# A nanobody on bacterial 7-cyano-7-deazaguanine reductase, substitution by substitution

An arginine on a surface helix is the most distinctive feature of this site. It carries a positive charge and a long side chain, and a lysine lies on the same helix. Around them are a phenylalanine, a glutamate and several small or greasy residues, so a binder must satisfy charge and shape together.

The target is the bacterial enzyme NADPH-dependent 7-cyano-7-deazaguanine reductase, possibly a single domain of it, and the binder is a nanobody. Structures and binding changes alike were computed by a model, not measured, so whether any of these designs really binds is unknown.

Target sequence: MDKDTLNKIKSLKLEYKSYPQKELLVAIPNPYPGREYEEEVITSEFTTLCPLNPGQPDFATLAIKYVPDKKLLELKSLKFYLTSYRTVEIFFEEATNRVLDDLVAVVKPKRMEIAAEWNIRGGMGTLIRATYSK

Starting nanobody: QVQLQESGGGLVQPGGSLRLSCSASGSIIENFMVGWYRQALGKQRELVANIDSDDIDVYIDSVKGRFTISRDNAKNMVYLQMNSLKPEDTAVYFCNAIELRKGRYDPGRAYWGQGTQVTVSS

Structure prediction before any mutation:
Amino acid sequence: MDKDTLNKIKSLKLEYKSYPQKELLVAIPNPYPGREYEEEVITSEFTTLCPLNPGQPDFATLAIKYVPDKKLLELKSLKFYLTSYRTVEIFFEEATNRVLDDLVAVVKPKRMEIAAEWNIRGGMGTLIRATYSK
Amino acid sequence: QVQLQESGGGLVQPGGSLRLSCSASGSIIENFMVGWYRQALGKQRELVANIDSDDIDVYIDSVKGRFTISRDNAKNMVYLQMNSLKPEDTAVYFCNAIELRKGRYDPGRAYWGQGTQVTVSS
């Protein structure tokens, strides 16, 4: 990991906006690029705002599962990126797919799946799976 | 169950400051996301700021740099320091707490205070 990457990670700062801040994401080198293995990162603290009632937060458990190529997700920057959704009015489907797109763009994995289990609304739970393959 | 009681609202001139307090009872708020929302007359309630169980705070753009959320887990208190107040900040301010249970925030365990009026007028 080079010095510029370390400095970026140490200086991460949220800039509370109406859109998620993909520029916060950092990728680090995969130490085993010739080995096919799967990594899964799970968080139940993902929070967005309901577009139909922005005074009401929405919550999801995200499972981010991927097969790395040359790069790995750096977890502090991932936490900051996901936290940047806390002030974003966004529907479940767009949030899940945008997380996939932003992570794929930064990490360029062999495969990735985002599984999002959203909070119950109107007696209905929503589970969304968004996938990418090279 | 958690009960929330706000205090510290009032009338203030533009440019002034207020500090809102939210007292929680019935449970320790250490494992909660806690926050402040506001509702101006004729508008929907909107997020102002919240702070999660790891003490990561976020703010909407209109209050950034002027408002500061904090919590005192030992006293079971949440605060909102409001500086450089503007007439646009006039609203009823509500304290909110959402329980983190087994690593998950549960909207069925969301609690709200009764609200405190903040009025900024020239």
């Amino acid at each position: 990991m080079d010095k510029d990457t370390l400095n970026k990670i140490k200086s991460l700062k949220l800039e509370y906006k109406s859109y998620p801040q993909k520029e916060l994401l950092v990728a680090i080198p995969n130490p085993y690029p010739g080995r096919e293995y799967e990594e899964e990162v799970i968080t139940s603290e993902f929070t967005t705002l309901c577009p139909l009632n922005p005074g009401q937060p929405d919550f999801a458990t995200l499972a981010i599962k991927y097969v790395p190529d040359k790069k790995l997700l750096e977890l502090k920057s991932l936490k900051f990126y996901l936290t940047s959704y806390r002030t974003v009015e966004i529907f479940f489907e767009e949030a899940t797919n945008r997380v996939l797109d932003d992570l794929v763009a930064v990490v360029k994995p062999k495969r990735m799946e985002i599984a999002a289990e959203w909070n119950i609304r109107g007696g209905m739970g929503t589970l969304i799976r968004a996938t990418y393959s090279k | 169950q958690v009960q929330l009681q706000e205090s510290g609202g009032g009338l203030v001139q533009p440019g002034g400051s207020l500090r809102l307090s939210c007292s929680a009872s019935g449970s320790i708020i250490e494992n909660f996301m806690v926050g402040w929302y506001r509702q101006a007359l004729g508008k929907q309630r909107e997020l102002v700021a919240n702070i999660d169980s790891d003490d990561i705070d976020v703010y909407i753009d209109s209050v950034k740099g002027r408002f500061t959320i904090s919590r005192d887990n030992a006293k079971n208190m949440v605060y909102l320091q409001m500086n450089s107040l503007k007439p646009e900040d006039t609203a009823v301010y509500f304290c909110n707490a959402i329980e983190l249970r087994k690593g998950r925030y549960d909207p069925g365990r969301a609690y709200w205070g009764q609200g405190t009026q903040v009025t900024v007028s020239s």

Residues are numbered sequentially along each chain, not by an antibody scheme. The arginine is target R86 and the lysine is K79. F80, T83 and T87 share their helix, L14 and Y16 lie in a nearby loop, and F59 and E117 sit on strands. The model could not place the starting nanobody reliably, so its contacts cannot be described. It was the first current lead.

## N50L/I98V

This variant changed two binder loops. In CDR2, N50L replaced a polar side chain with a greasy one; in CDR3, I98V trimmed a greasy side chain slightly. Neither original residue had a dependable contact to report.

Computed for N50L/I98V: weaker binding to the target. The current lead stayed as it was. The variant had no reliable placement either, so the contacts explain nothing, and the two substitutions cannot be separated.

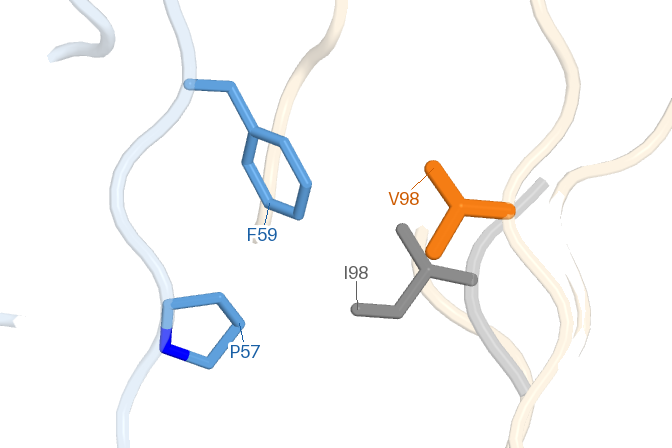
Close-up of binder I98V with target residues P57 and F59; the old side chain is gray, the new one orange and the target's residues blue. Only one of the repeated predictions is pictured each time, with dashes for its possible hydrogen bonds; the description keeps to bonds found in a majority of the models.

## V58L

V58, in the binder's CDR2, is a small, greasy residue, and V58L lengthened it without changing its character. Its earlier contacts were unknown.

With V58L, this binder was predicted to grip the target about the same, and the substitution was not carried forward. The pose remained uncertain. A modest change in size with no change in polarity is at least consistent with a flat result.

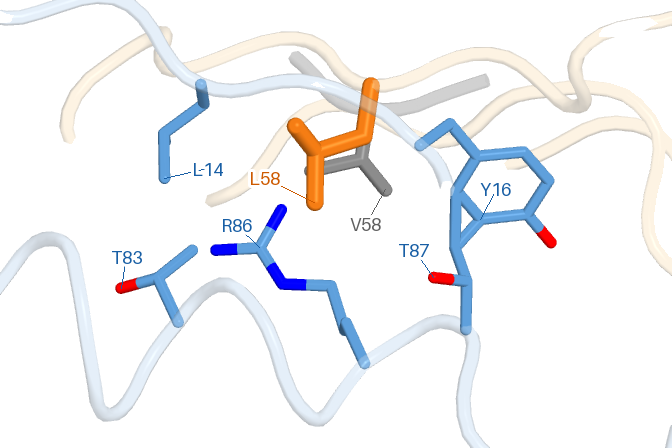
Close-up of binder V58L with target residues L14, Y16, T83, R86 and T87.

## D57M

D57M, also in CDR2, exchanged a negatively charged side chain for a long, uncharged one. No trustworthy contact was known for D57.

The predicted affinity call for D57M was down, and the current lead was kept. Without a dependable pose, it is unclear whether the lost charge or the added greasy surface mattered.

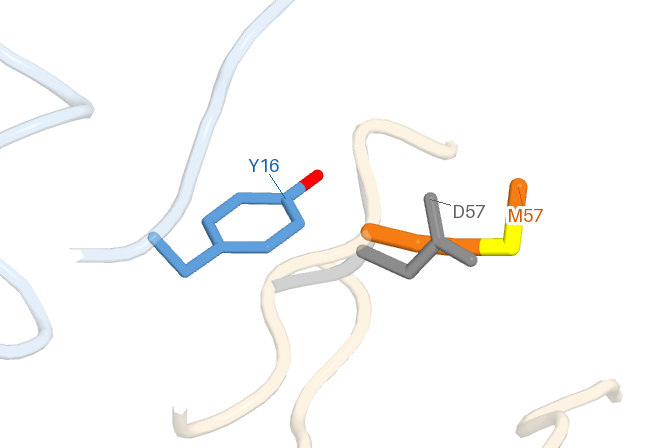
Close-up of binder D57M with target residue Y16.

## D52P/Y59T

Both substitutions fell in CDR2. D52P replaced an acid with a rigid, uncharged proline, and Y59T replaced an aromatic ring with a small polar side chain. Neither old residue had a contact that could be trusted.

Engagement of the target by the D52P/Y59T variant was predicted to wane, so the current lead did not change. The contacts were again unresolved. The variant lost a charge, a ring and some backbone flexibility at once, and the result cannot say which counted.

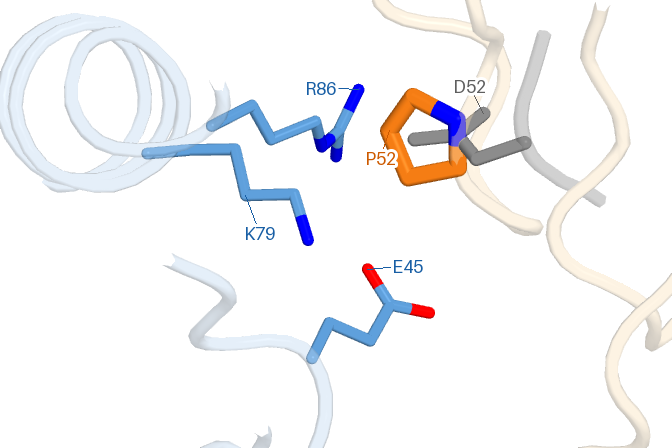
Close-up of binder D52P with target residues E45, K79 and R86.

## M33L/Y59W

M33L, in CDR1, swapped one greasy side chain for a more compact one. Y59W, in CDR2, enlarged an aromatic ring system. The contacts of M33 and Y59 were still unknown.

Computed for M33L/Y59W: tighter binding to the target. The variant became the current lead. L33 now lay against R86, while W59 made only light contact with Y16 and T87. Greasy and aromatic surface may suit the uncharged parts of these residues, but the gain belongs to the pair.

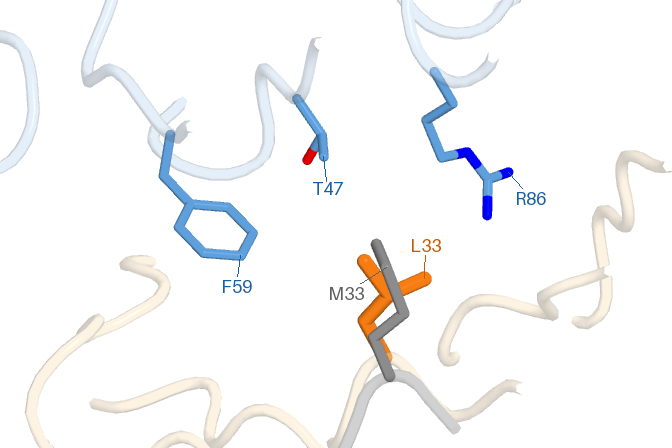
Close-up of binder M33L with target residues T47, F59 and R86.

## I56L

In the current lead, I56 of CDR2 rested against K79, and its backbone hydrogen-bonded to R86. I56L kept the side chain's size and greasiness but changed its branching.

With I56L, this binder was predicted to grip the target better, and the substitution was carried forward. L56 kept the backbone hydrogen bond and now touched L14, K79, F80 and T83. Elsewhere, a backbone-to-backbone hydrogen bond between binder Y105 and target S44 disappeared. The likely reason for the gain is broader greasy contact, enough to outweigh that loss.

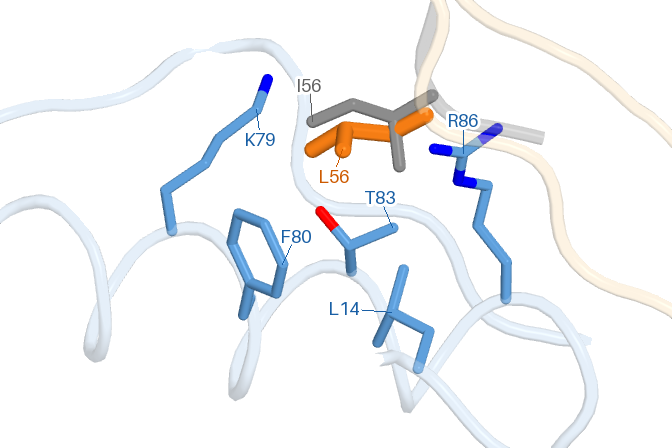
Close-up of binder I56L with target residues L14, K79, F80, T83 and R86.

## D52S

D52, in CDR2, formed salt bridges with K79 and R86 and lay against R86. It also sat near E45, a target residue of the same charge. D52S kept a polar group but removed the negative charge.

The predicted affinity call for D52S was flat, and D52 was retained. S52 made a hydrogen bond to R86 in place of the salt bridges. Relief from E45's like charge may have offset the lost attraction.

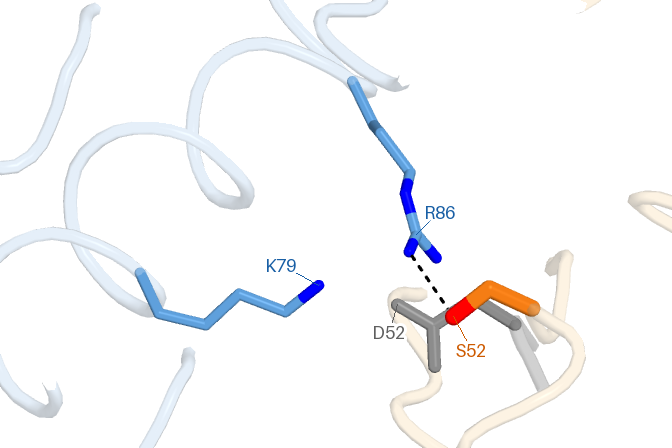
Close-up of binder D52S with target residues K79 and R86.

## I51L/D52Y

This CDR2 variant joined I51L, a change of branching in a residue that only grazed R86, with D52Y, which put a bulky ring where D52 bridged K79 and R86.

Engagement of the target by the I51L/D52Y variant was predicted to wane severely, and the current lead was kept. The model no longer placed the binder reliably. Loss of charge alone is a poor explanation, since D52S was predicted neutral. Tyrosine's bulk may have contributed, but I51L was not tested separately.

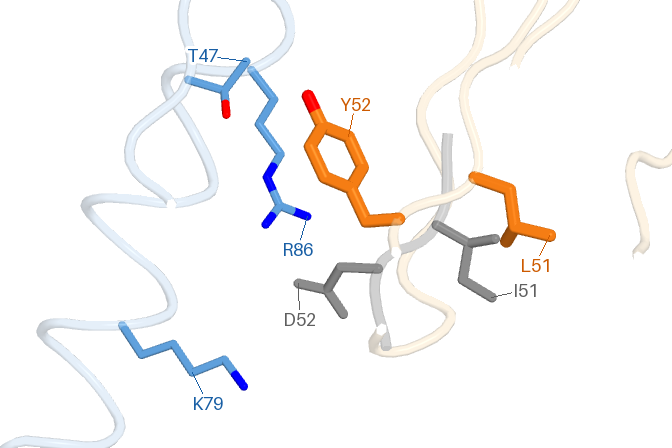
Close-up of binder D52Y and I51L with target residues T47, K79 and R86.

## I98A

I98, in CDR3, lay against F59. I98A kept the position greasy but cut the side chain down sharply.

Computed for I98A: tighter binding to the target. It became part of the current lead. A98 still met F59, while L33 gained contact with T47, L100 with F59, and W112 with P57. In exchange, Y105 lost E45 and F59, and P107 lost F59. The smaller side chain probably gave neighboring residues room to settle differently.

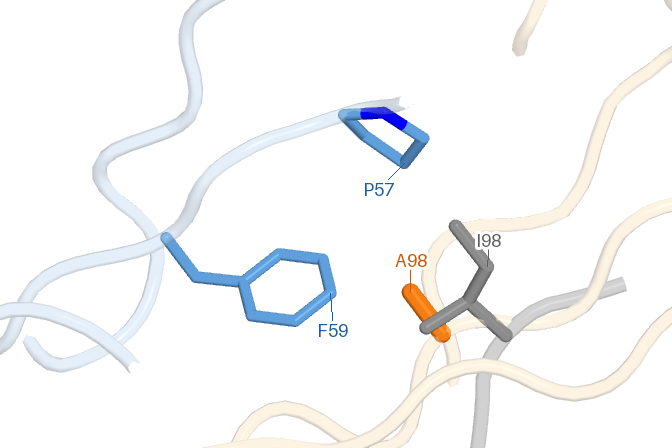
Close-up of binder I98A with target residues P57 and F59.

## L100F

L100, in CDR3, touched E45 and F59. L100F replaced its greasy chain with a larger aromatic ring.

With L100F, this binder was predicted to grip the target better, and the current lead took on the substitution. F100 kept both contacts and added S44. Its greater size and aromatic character plausibly suit a surface that includes F59.

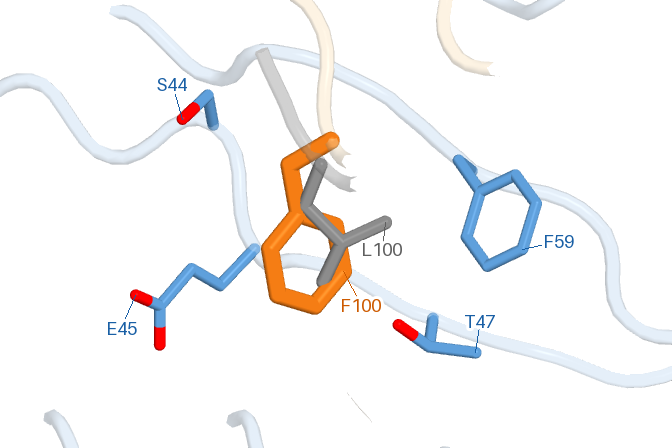
Close-up of binder L100F with target residues S44, E45, T47 and F59.

## N50D/R101K

N50, in CDR2, hydrogen-bonded to R86, and N50D gave that position a negative charge. R101, in CDR3, hydrogen-bonded to T61 and to the backbone of E117, and also lay against E117. R101K kept the positive charge on a different side chain.

The predicted affinity call for N50D/R101K was up, and both substitutions were carried forward. D50 formed a salt bridge with R86, and K101 formed one with E117. L47 gained contact with L49, while I60 lost Y16. Pairing opposite charges is the probable benefit, though the two substitutions cannot be credited separately.

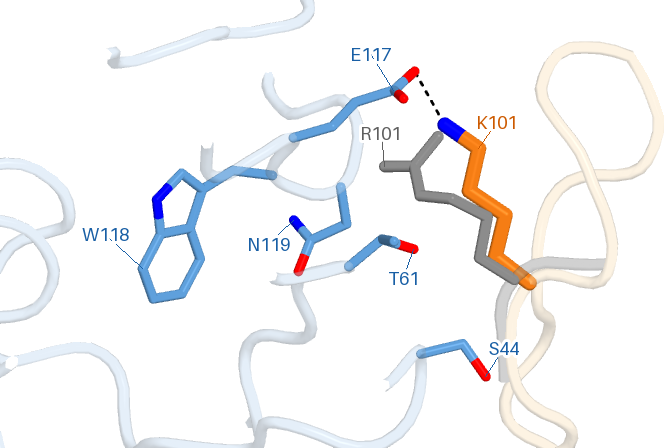
Close-up of binder R101K with target residues S44, T61, E117, W118 and N119.

## W59Y/R109G

W59, in CDR2, lightly touched L14, Y16 and T87, and W59Y gave it a smaller ring. R109, in CDR3, had no steady target contact, and R109G removed its side chain.

Engagement of the target by the W59Y/R109G variant was predicted to wane, so the current lead stood. Y59 still grazed Y16 and T87 but lost L14, while G109 touched nothing steadily. The smaller ring may have cost some contact, but this pair alone cannot assign the loss.

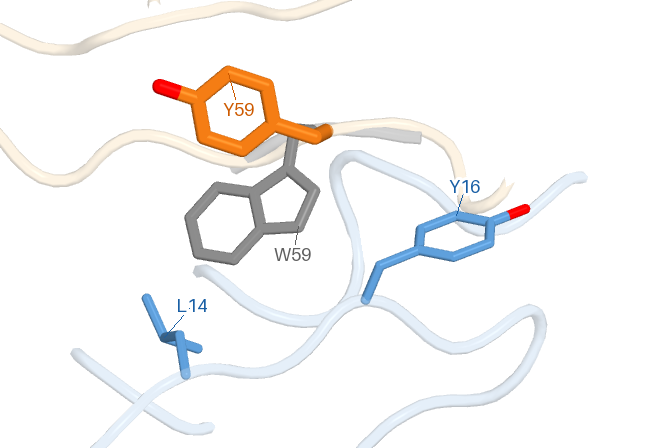
Close-up of binder W59Y with target residues L14 and Y16.

## L33I/K101P

L33, in CDR1, lay against T47 and R86, and L33I changed its branching. K101, in CDR3, bridged E117, and K101P replaced its charge with a rigid, uncharged ring.

Computed for L33I/K101P: weaker binding to the target. Neither substitution was kept. I33 retained R86 but lost T47, and P101 met F59 instead of E117. New contacts joined S53 to E45, K64 to E15, and W112 to Q56. Losing the charge opposite E117 is a plausible cost, but L33I may have contributed.

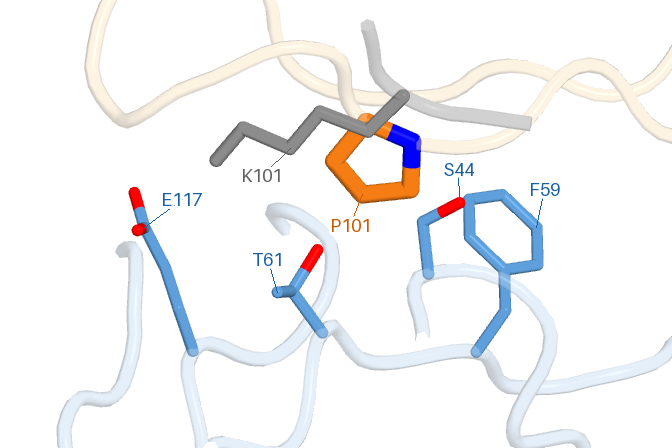
Close-up of binder K101P with target residues S44, F59, T61 and E117.

## W59Y

Here W59Y was made alone, again replacing a tryptophan that lightly touched L14, Y16 and T87.

With W59Y, this binder was predicted to grip the target worse, and W59 stayed in the current lead. Y59 lay more firmly against Y16 but no longer reached L14 or T87, and P107 gained contact with N119. The smaller aromatic surface may matter, although the contacts do not settle it.

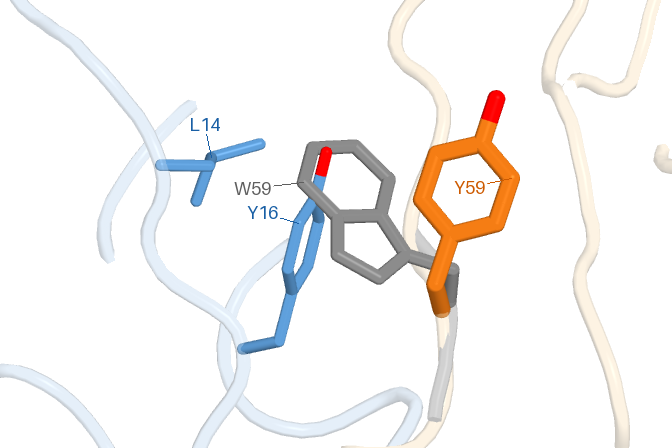
Close-up of binder W59Y, made alone, with target residues L14 and Y16.

## A98I

A98, in CDR3, lay against F59. A98I restored the larger, branched side chain on the current lead's background.

The predicted affinity call for A98I was sharply down, and A98 was kept. I98 touched both P57 and F59, and I60 gained Y16. But Y37 lost P57, and F100 lost S44 and F59. The added bulk probably disturbed these neighbors, costing more than its own contact returned.

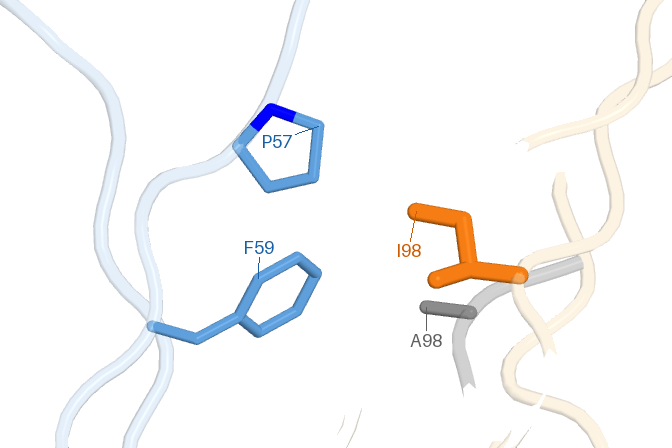
Close-up of binder A98I with target residues P57 and F59.

## The final design

The best design overall was the N50D/R101K variant, which also carried M33L, Y59W, I56L, I98A and L100F. It was predicted to bind far better than the starting nanobody, with a confidently modelled interface.

Final nanobody: QVQLQESGGGLVQPGGSLRLSCSASGSIIENFLVGWYRQALGKQRELVADIDSDDLDVWIDSVKGRFTISRDNAKNMVYLQMNSLKPEDTAVYFCNAAEFKKGRYDPGRAYWGQGTQVTVSS

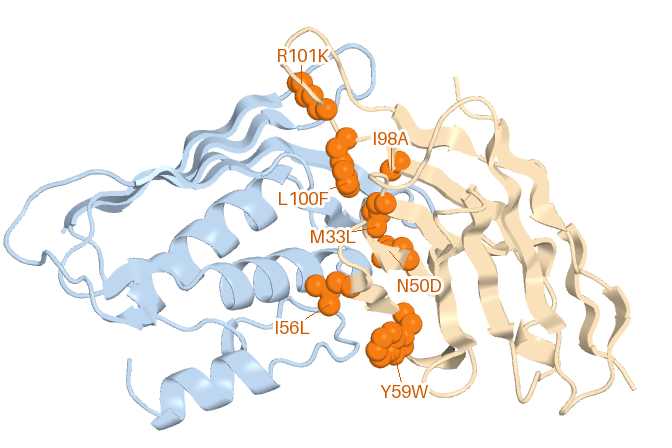
The whole final complex, with the target pale blue, the binder pale orange, and side chains that differ from the start shown as orange spheres.

## What this target wants from a binder

The predictions favor negative charge facing the helix. In the final model, D50 and D52 bridged R86, while D52 and D54 bridged K79. Position 52 tolerated serine, but the variants carrying proline or tyrosine there were predicted to be worse, each alongside a second substitution.

Beside those charges, position 56 favors leucine, which reached L14, K79, F80 and T83. Position 59 favors tryptophan over tyrosine, even though its contacts look light. Leucine at 33 appeared in a predicted gain and isoleucine in a predicted loss, but neither was tested alone.

Around F59, the preference is for a small residue at 98 and a large aromatic one at 100. Isoleucine at 98 is the clearest thing to avoid. Near E117, a positive side chain at 101 looks sensible: lysine came with a predicted gain and proline with a predicted loss, both in paired variants. R104 also bridged E117 in the final model.

The broader lesson is to match charge at R86, K79 and E117, fill the greasy surface between them, and leave room where a neighbor already does the work.